Scientist: The surface this antibody Fv covers is mostly helical, with some strand and loop, and mixes hydrophobic and charged side chains. It belongs to a bacterial helix-turn-helix conjugative transposon-like domain-containing protein.

The target sequence, possibly a single domain, is: MDKDQKHIPFAVIVAATNGDETAIQEILDFYDGYISKLSLRKLYDEYGNVYMVVDSELKGRIQAAVMDMIANFEIVVI

The starting antibody is: VH: EVQLQQSGPVLVKPGASVKMSCKASGYTSTLALFNWVKQSRGKSLEWLGLIIFQLESTTYNQKFRGKATLTVDKSSSTAYMELNSLTSEDSAVYYCAREDILLGYMSYWGQGTLVTVSA VL: DIVMTQSHKFMSTSVGDRVSITCKASQDIGSQLAWFQQKPGQSPKLLIYSADDRFTGVPDRFTGSGSGTDFTFTISSVQAEDLAVYYCQQNYGQVETFGAGTKLELK

In silico complex, binder last:
């Protein structure tokens, strides 16, 4: 995630709610650092060494939940 | 609109376990992240960990691994924390706090559960 | 763990004064910092997130600034109800950490 980018542009949100795949990917990229942090787990190799790795299945489930929440936004045009 | 109601204060002996609850109301189909935060008397806040309610996925502060266990009951919209092998150092107020995953910060807090461990 | 340092445990002020509370992170955390207010007998309340964004319903007199390692929380004109302990918190690391708090007191 770009440390200087703090908000998703409104136009990107609107496009994503309409199924625009590029906009959807931009939103997932925006959240990638945070979702990855939530998806870390410890793995142990056969020698007992510990690694912090991203659980890709958990990450995918969190990404899907984020997209589901965005798909349920009600966009109001004033 | 999100409200978190925590279970009442407890007085326990050293060595015992306690399980406290955090019941959520007033929200719908969002991914709910329940954080737990300890505050000892006159001290700062310590983050113990979180549980992703829908996924039951936990992340623990290493300091509290083995001490705290986070669980959920989806049918009652309730998150739980169990503390084991209690000592006087575990006496504190324990908060649950919900974060909105789109925000990423603890925006809704329960009222706290006072745990007192006395010999 | 990322250590969050608030250099002053106490700050004395008067109603109407401008006050600034500082927080320093032990490593670069970008803008992933929040400020919480805690009044006696109450749970913490989120005031500022992402270093400088006000949470819903938070008055304009509360502002945040900074990025990287040095962060500032400012009350532009202190009111009596602003007397509380203020905590900074980072969510950049997997383990979230708080500063020790700064208690704002009236002279």
């Amino acid at each position: 995630m770009d440390k200087d980018q703090k908000h998703i542009p409104f136009a990107v949100i609107v496009a994503a709610t309409n199924g625009d795949e590029t906009a959807i990917q931009e939103i997932l990229d925006f959240y990638d650092g945070y979702i990855s942090k939530l998806s870390l787990r410890k793995l142990y190799d056969e020698y007992g060494n510990v690694y912090m790795v991203v659980d890709s299945e958990l990450k995918g489930r969190i990404q899907a939940a984020v997209m589901d929440m965005i798909a349920n936004f009600e966009i109001v045009v004033i | 609109e999100v409200q978190l109601q925590q279970s009442g204060p407890v007085l326990v002996k050293p060595g015992a376990s306690v399980k406290m609850s955090c019941k959520a109301s007033g929200y719908t189909s969002t991914l709910a992240l329940f954080n737990w935060v300890k505050q000892s008397r006159g001290k700062s806040l310590e983050w113990l960990g979180l549980i992703i309610f829908q996924l039951e996925s936990t992340t623990y502060n290493q300091k509290f691994r083995g001490k705290a266990t986070l669980t959920v009951d989806k049918s009652s919209s309730t998150a739980y924390m169990e503390l084991n092998s209690l000592t006087s150092e575990d006496s504190a107020v324990y908060y649950c706090a919900r974060e909105d995953i789109l925000l990423g910060y603890m925006s809704y807090w329960g009222q706290g559960t006072l745990v007192t461990v006395s010999a | 763990d990322i250590v969050m340092t608030q250099s002053h445990k106490f700050m004395s002020t008067s109603v109407g004064d401008r006050v600034s509370i500082t927080c320093k992170a032990s490593q670069d955390i970008g803008s992933q910092l929040a400020w919480f207010q805690q009044k006696p007998g109450q749970s913490p309340k989120l005031l500022i997130y992402s270093a400088d964004d006000r949470f819903t319903g938070v008055p304009d007199r509360f502002t945040g600034s900074g990025s990287g390692t040095d962060f500032t929380f400012t009350i532009s004109s202190v009111q009596a109800e602003d007397l509380a302990v203020y905590y900074c918190q980072q969510n950049y690391g997997q383990v979230e950490t708080f500063g020790a708090g700064t208690k704002l007191e009236l002279k």

Colleague: Every structure and effect we discuss comes from a computed prediction, not a measurement. Numbering runs sequentially along each chain. Antibody residues are marked heavy or light, and all others are the target's.

Scientist: Heavy L50, in CDR-H2, rests against target L38. What happens to binding with heavy L50W?

Colleague: Predicted binding increases, and this variant becomes the reference. Tryptophan keeps L38 and reaches K37, so its broad ring probably covers that helix more fully. Contacts also change elsewhere: heavy T30 gains hydrogen bonding to E74, while heavy L102 loses its backbone hydrogen bond with Y31.

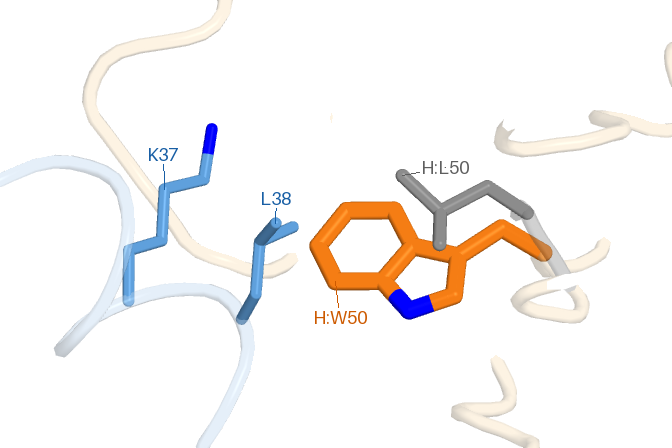
Heavy L50W beside target K37 and L38, with the old side chain gray, the new one orange and target residues blue. Here and below, any dashes link polar atoms that lie close in one sampled model; the text counts only contacts that most of the models share.

Scientist: Heavy S57 lies against L58, and heavy G104, in CDR-H3, only grazes Y34. Does heavy S57E + G104M improve, impair or maintain binding?

Colleague: It likely improves it, and both substitutions enter the reference. Glutamate forms salt bridges with R41 and R61 and packs against L58 and R61, while methionine covers Y31 and Y34. Charge pairing and burial of aromatic surface could both help, but this variant can't separate them.

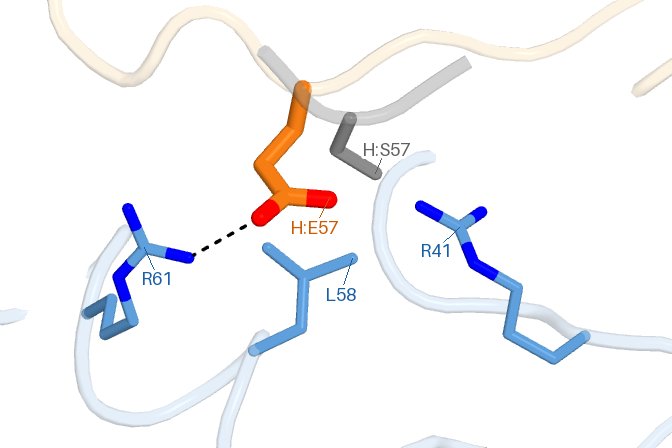
Heavy S57E with target R41, L58 and R61.

Scientist: Heavy I52 touches I62, and heavy E57 holds those salt bridges. Does heavy I52L + E57S raise binding?

Colleague: It doesn't; predicted binding falls, so the reference stands. Leucine still meets I62, but serine keeps only L58. Losing the arginine pairing is a plausible cause, though the change in branching at heavy 52 may contribute.

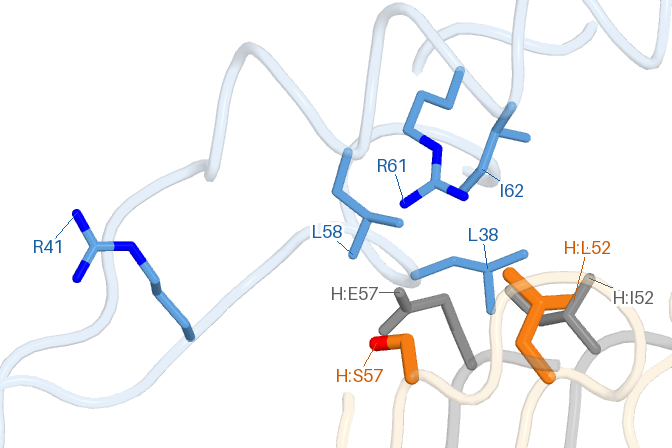
Heavy I52L + E57S with target L38, R41, L58, R61 and I62.

Scientist: Heavy Y27 just brushes E74, as light G93 does K37. What follows from heavy Y27W + light G93K?

Colleague: Predicted binding stays about level, and the reference is unchanged. Neither new side chain makes a lasting contact, so the added bulk and charge apparently find no partner.

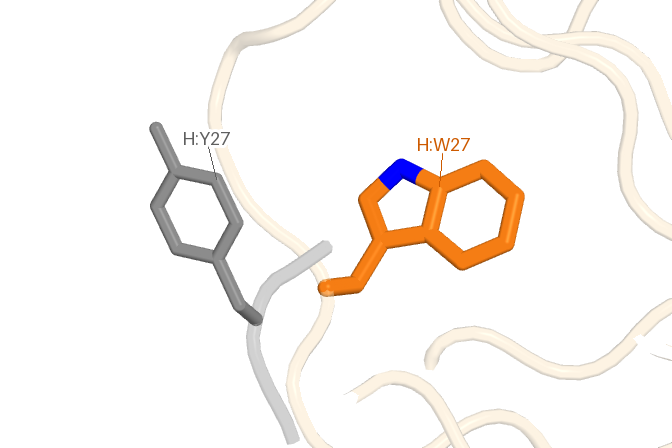
Heavy Y27W, with the old binder overlaid on the new pose and no target residue near enough to draw.

Scientist: Heavy E99, in CDR-H3, hydrogen-bonds to Y34 and packs against it, while light E96 skims K37. What's your estimate for heavy E99L + light E96Y?

Colleague: It likely impairs binding severely, and neither is kept. Leucine hardly reaches Y34, and the new tyrosine only grazes Y34 and K37. A leucine side chain can't accept a hydrogen bond, which may explain part of the loss, but the variant also removes negative charge near K37.

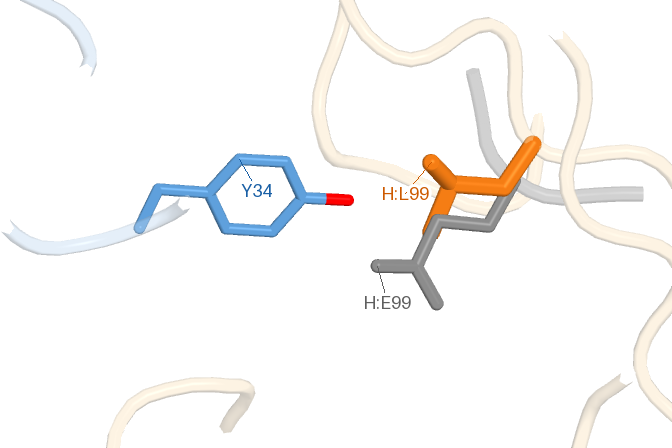
Heavy E99L with target Y34.

Scientist: With heavy W50 on L38 and heavy E99 bonded to Y34, does heavy W50N + E99F raise binding?

Colleague: No, it lowers predicted binding sharply, and the reference holds. Asparagine scarcely meets L38, and phenylalanine packs against Y34 without the hydrogen bond. Reduced hydrophobic cover and a lost polar partner may both matter.

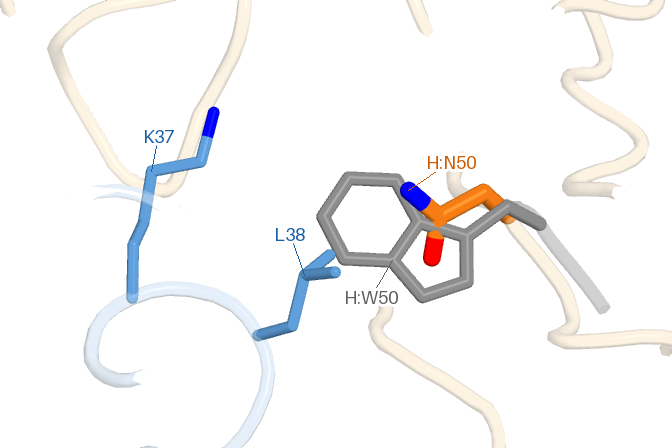
Heavy W50N with target K37 and L38.

Scientist: Heavy L55 packs against R61 and I62, with a backbone hydrogen bond to R61. Heavy T58 has a backbone hydrogen bond to R41. What happens with heavy L55I + T58P?

Colleague: Computed binding increases, making this the reference. Those backbone bonds persist, and isoleucine keeps R61 but leaves I62. Farther off, light S31 gains packing with K3, and light D52 a salt bridge to it. Proline may steady CDR-H2, but the local contacts don't explain the gain, and neither substitution earns credit alone.

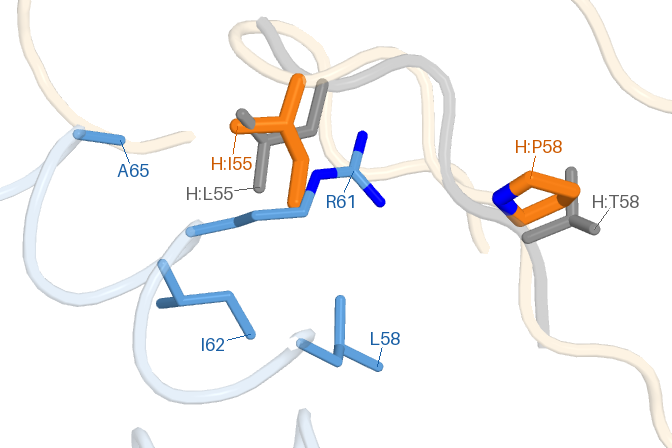
Heavy L55I + T58P with target L58, R61, I62 and A65.

Scientist: Heavy L102 now only skims Y31, and light G93 skims K37. Would heavy L102V + light G93E improve, impair or maintain binding?

Colleague: It likely maintains it, so neither carries forward. Both contacts remain marginal, and light Q94 loses its packing with L40. Glutamate forms no salt bridge to K37, suggesting that a nearby opposite charge isn't enough.

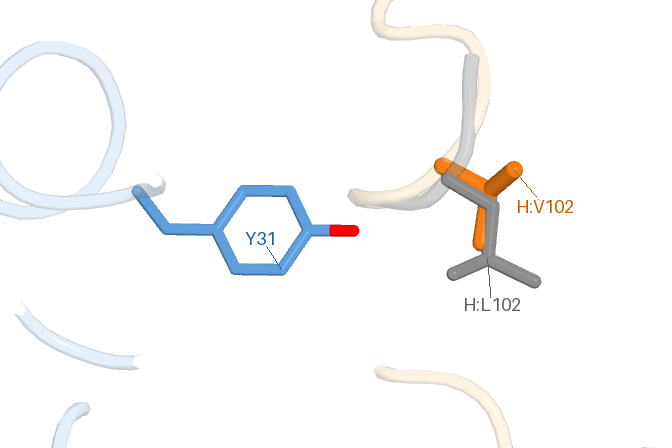
Heavy L102V with target Y31.

Scientist: Heavy E99Y, on its own, replaces the hydrogen-bond partner of Y34. Does it raise binding?

Colleague: It doesn't; predicted binding drops steeply, and the glutamate stays. The complex can't be placed reliably, so there are no new contacts to interpret. A bulky ring may simply fit poorly where the carboxylate sits.

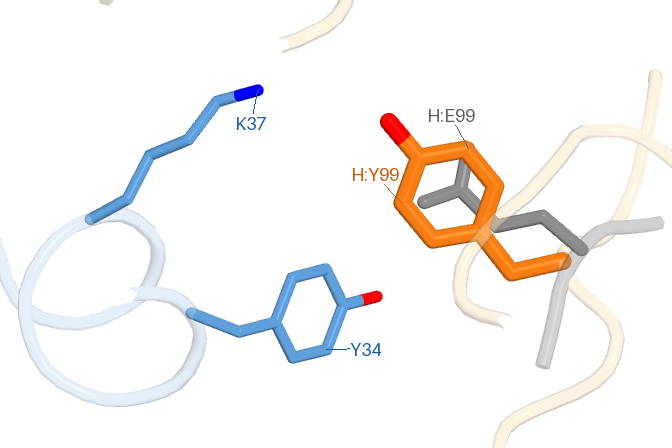
Heavy E99Y with target Y34 and K37.

Scientist: Heavy E57 pairs with R41 and R61 and rests on L58, while light S31 touches K3. What does heavy E57D + light S31Y do?

Colleague: Predicted binding decreases greatly, and both are dropped. Aspartate loses the salt bridges and only brushes L58, while tyrosine lies against K6. The antibody shifts, losing the backbone bonds from heavy I55 to R61 and heavy P58 to R41. Aspartate may be too short despite having the same charge, though the tyrosine could also drive the shift.

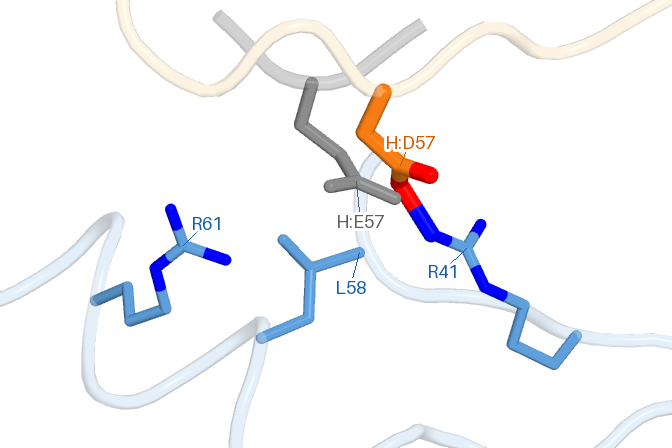
Heavy E57D with target R41, L58 and R61.

Scientist: Heavy I101 sits against Y31, Y34 and M69, near the bond from heavy E99 to Y34. How do you expect heavy E99W + I101W to fare?

Colleague: It likely impairs binding badly, so the reference remains. Heavy W99 meets L38 instead of bonding to Y34. Heavy W101 keeps Y31 and M69 and adds a backbone hydrogen bond with Y31, but also leaves Y34. Heavy E57 loses its salt bridge to R61, so these large rings may disturb the wider fit.

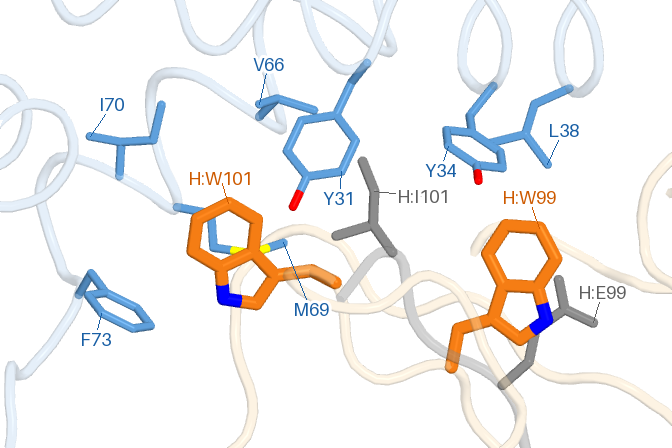
Heavy E99W + I101W with target Y31, Y34, L38, V66, M69, I70 and F73.

Scientist: Light G93, in CDR-L3, has only its glancing contact with K37. Does light G93S raise binding?

Colleague: No, predicted binding is essentially flat, and glycine stays. Serine hardly engages K37 either, and light Q94 loses its L40 packing at no evident cost.

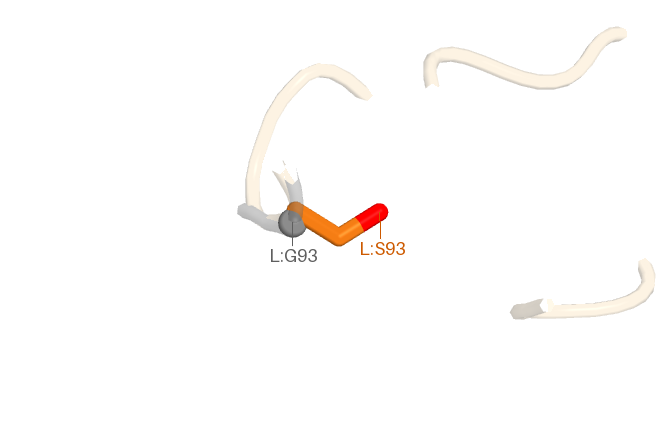
Light G93S, with no target residue near enough to draw.

Scientist: And what happens with light G93T, at that same spot beside K37?

Colleague: Computed binding stays put, as does the reference. Threonine also just grazes K37. This position seems too peripheral for these side chains to matter.

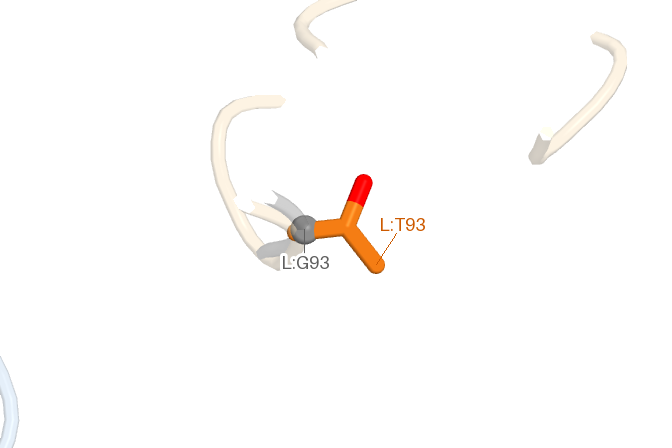
Light G93T, with no target residue close enough to show.

Scientist: Heavy L33, in CDR-H1, lies against L38. Is heavy L33I likely to help, hurt or change nothing?

Colleague: It likely hurts binding, so leucine is retained. Yet isoleucine keeps L38 and adds Y34, heavy W50 reaches K37, and light E96 gains a salt bridge to K37. The contacts don't explain the loss, though branching nearer the backbone might strain the fit.

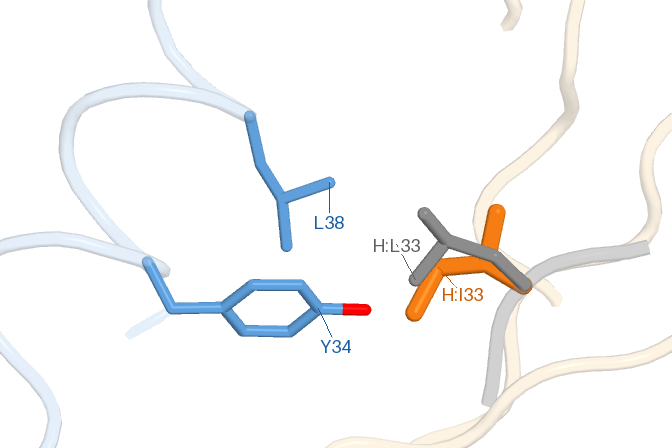
Heavy L33I with target Y34 and L38.

Scientist: Heavy S29 touches N72, and heavy E99 bonds to Y34. Does heavy S29I + E99D raise binding?

Colleague: It doesn't; predicted binding is far weaker, and neither is adopted. Isoleucine has no stable contact, while aspartate still hydrogen-bonds to Y34. Elsewhere, heavy I55 and heavy E57 lose their polar links to R61, and heavy T59 its hydrogen bond to R41. The shorter acid may hold Y34 at the expense of the surrounding geometry, but heavy S29I could also be responsible.

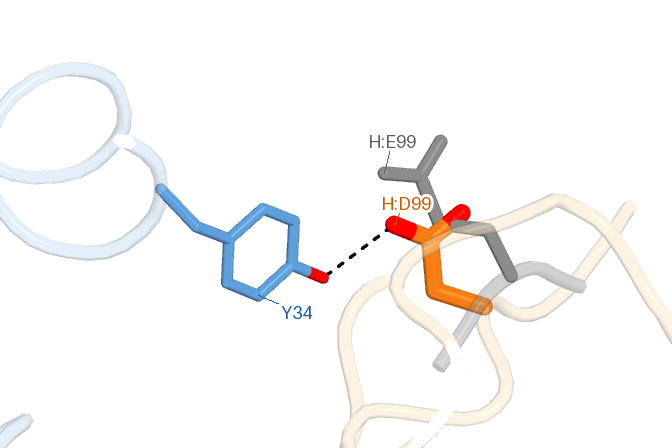
Heavy E99D with target Y34.

Scientist: Which design comes out best overall?

Colleague: The reference carrying heavy L50W + L55I + S57E + T58P + G104M, with the light chain unchanged. Its predicted binding is far better than the start's, and its interface is modelled with confidence.

Its sequence is: VH: EVQLQQSGPVLVKPGASVKMSCKASGYTSTLALFNWVKQSRGKSLEWLGWIIFQIEEPTYNQKFRGKATLTVDKSSSTAYMELNSLTSEDSAVYYCAREDILLMYMSYWGQGTLVTVSA VL: DIVMTQSHKFMSTSVGDRVSITCKASQDIGSQLAWFQQKPGQSPKLLIYSADDRFTGVPDRFTGSGSGTDFTFTISSVQAEDLAVYYCQQNYGQVETFGAGTKLELK

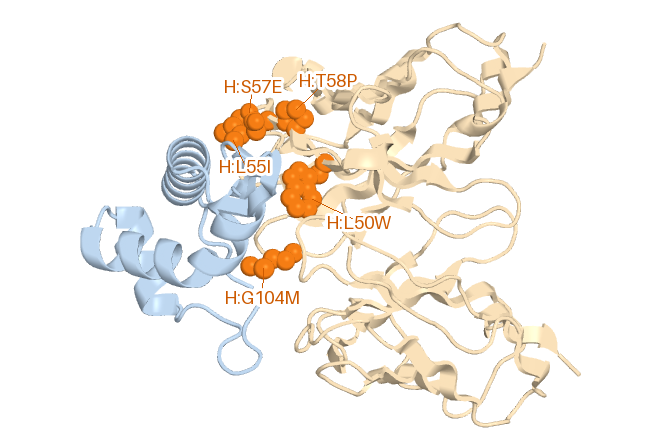
The whole final complex, with the target pale blue, the binder pale orange and side chains that differ from the start as orange spheres.

Scientist: So what does this target want from a binder?

Colleague: The predictions favor hydrophobic cover on the helices, alongside well-placed acids. Tryptophan at heavy 50, leucine at heavy 33 and isoleucine at heavy 52 surround L38, while isoleucine at heavy 101 and methionine at heavy 104 cover Y31 and Y34. Glutamate is favored at heavy 57, reaching R41 and R61, and at heavy 99, bonding to Y34. Heavy I55 and heavy P58 are supported as a pair. On the light chain, aspartates at 52 and 53 meet K3, though no variant tests them.

The predictions argue against replacing heavy E99, shortening heavy E57, shrinking heavy W50 or putting isoleucine at heavy 33, although much of that evidence comes from paired substitutions. Changes at light 93 offer little. They favor preserving side-chain reach and shape, since matching a charge or adding contacts doesn't by itself ensure a better fit.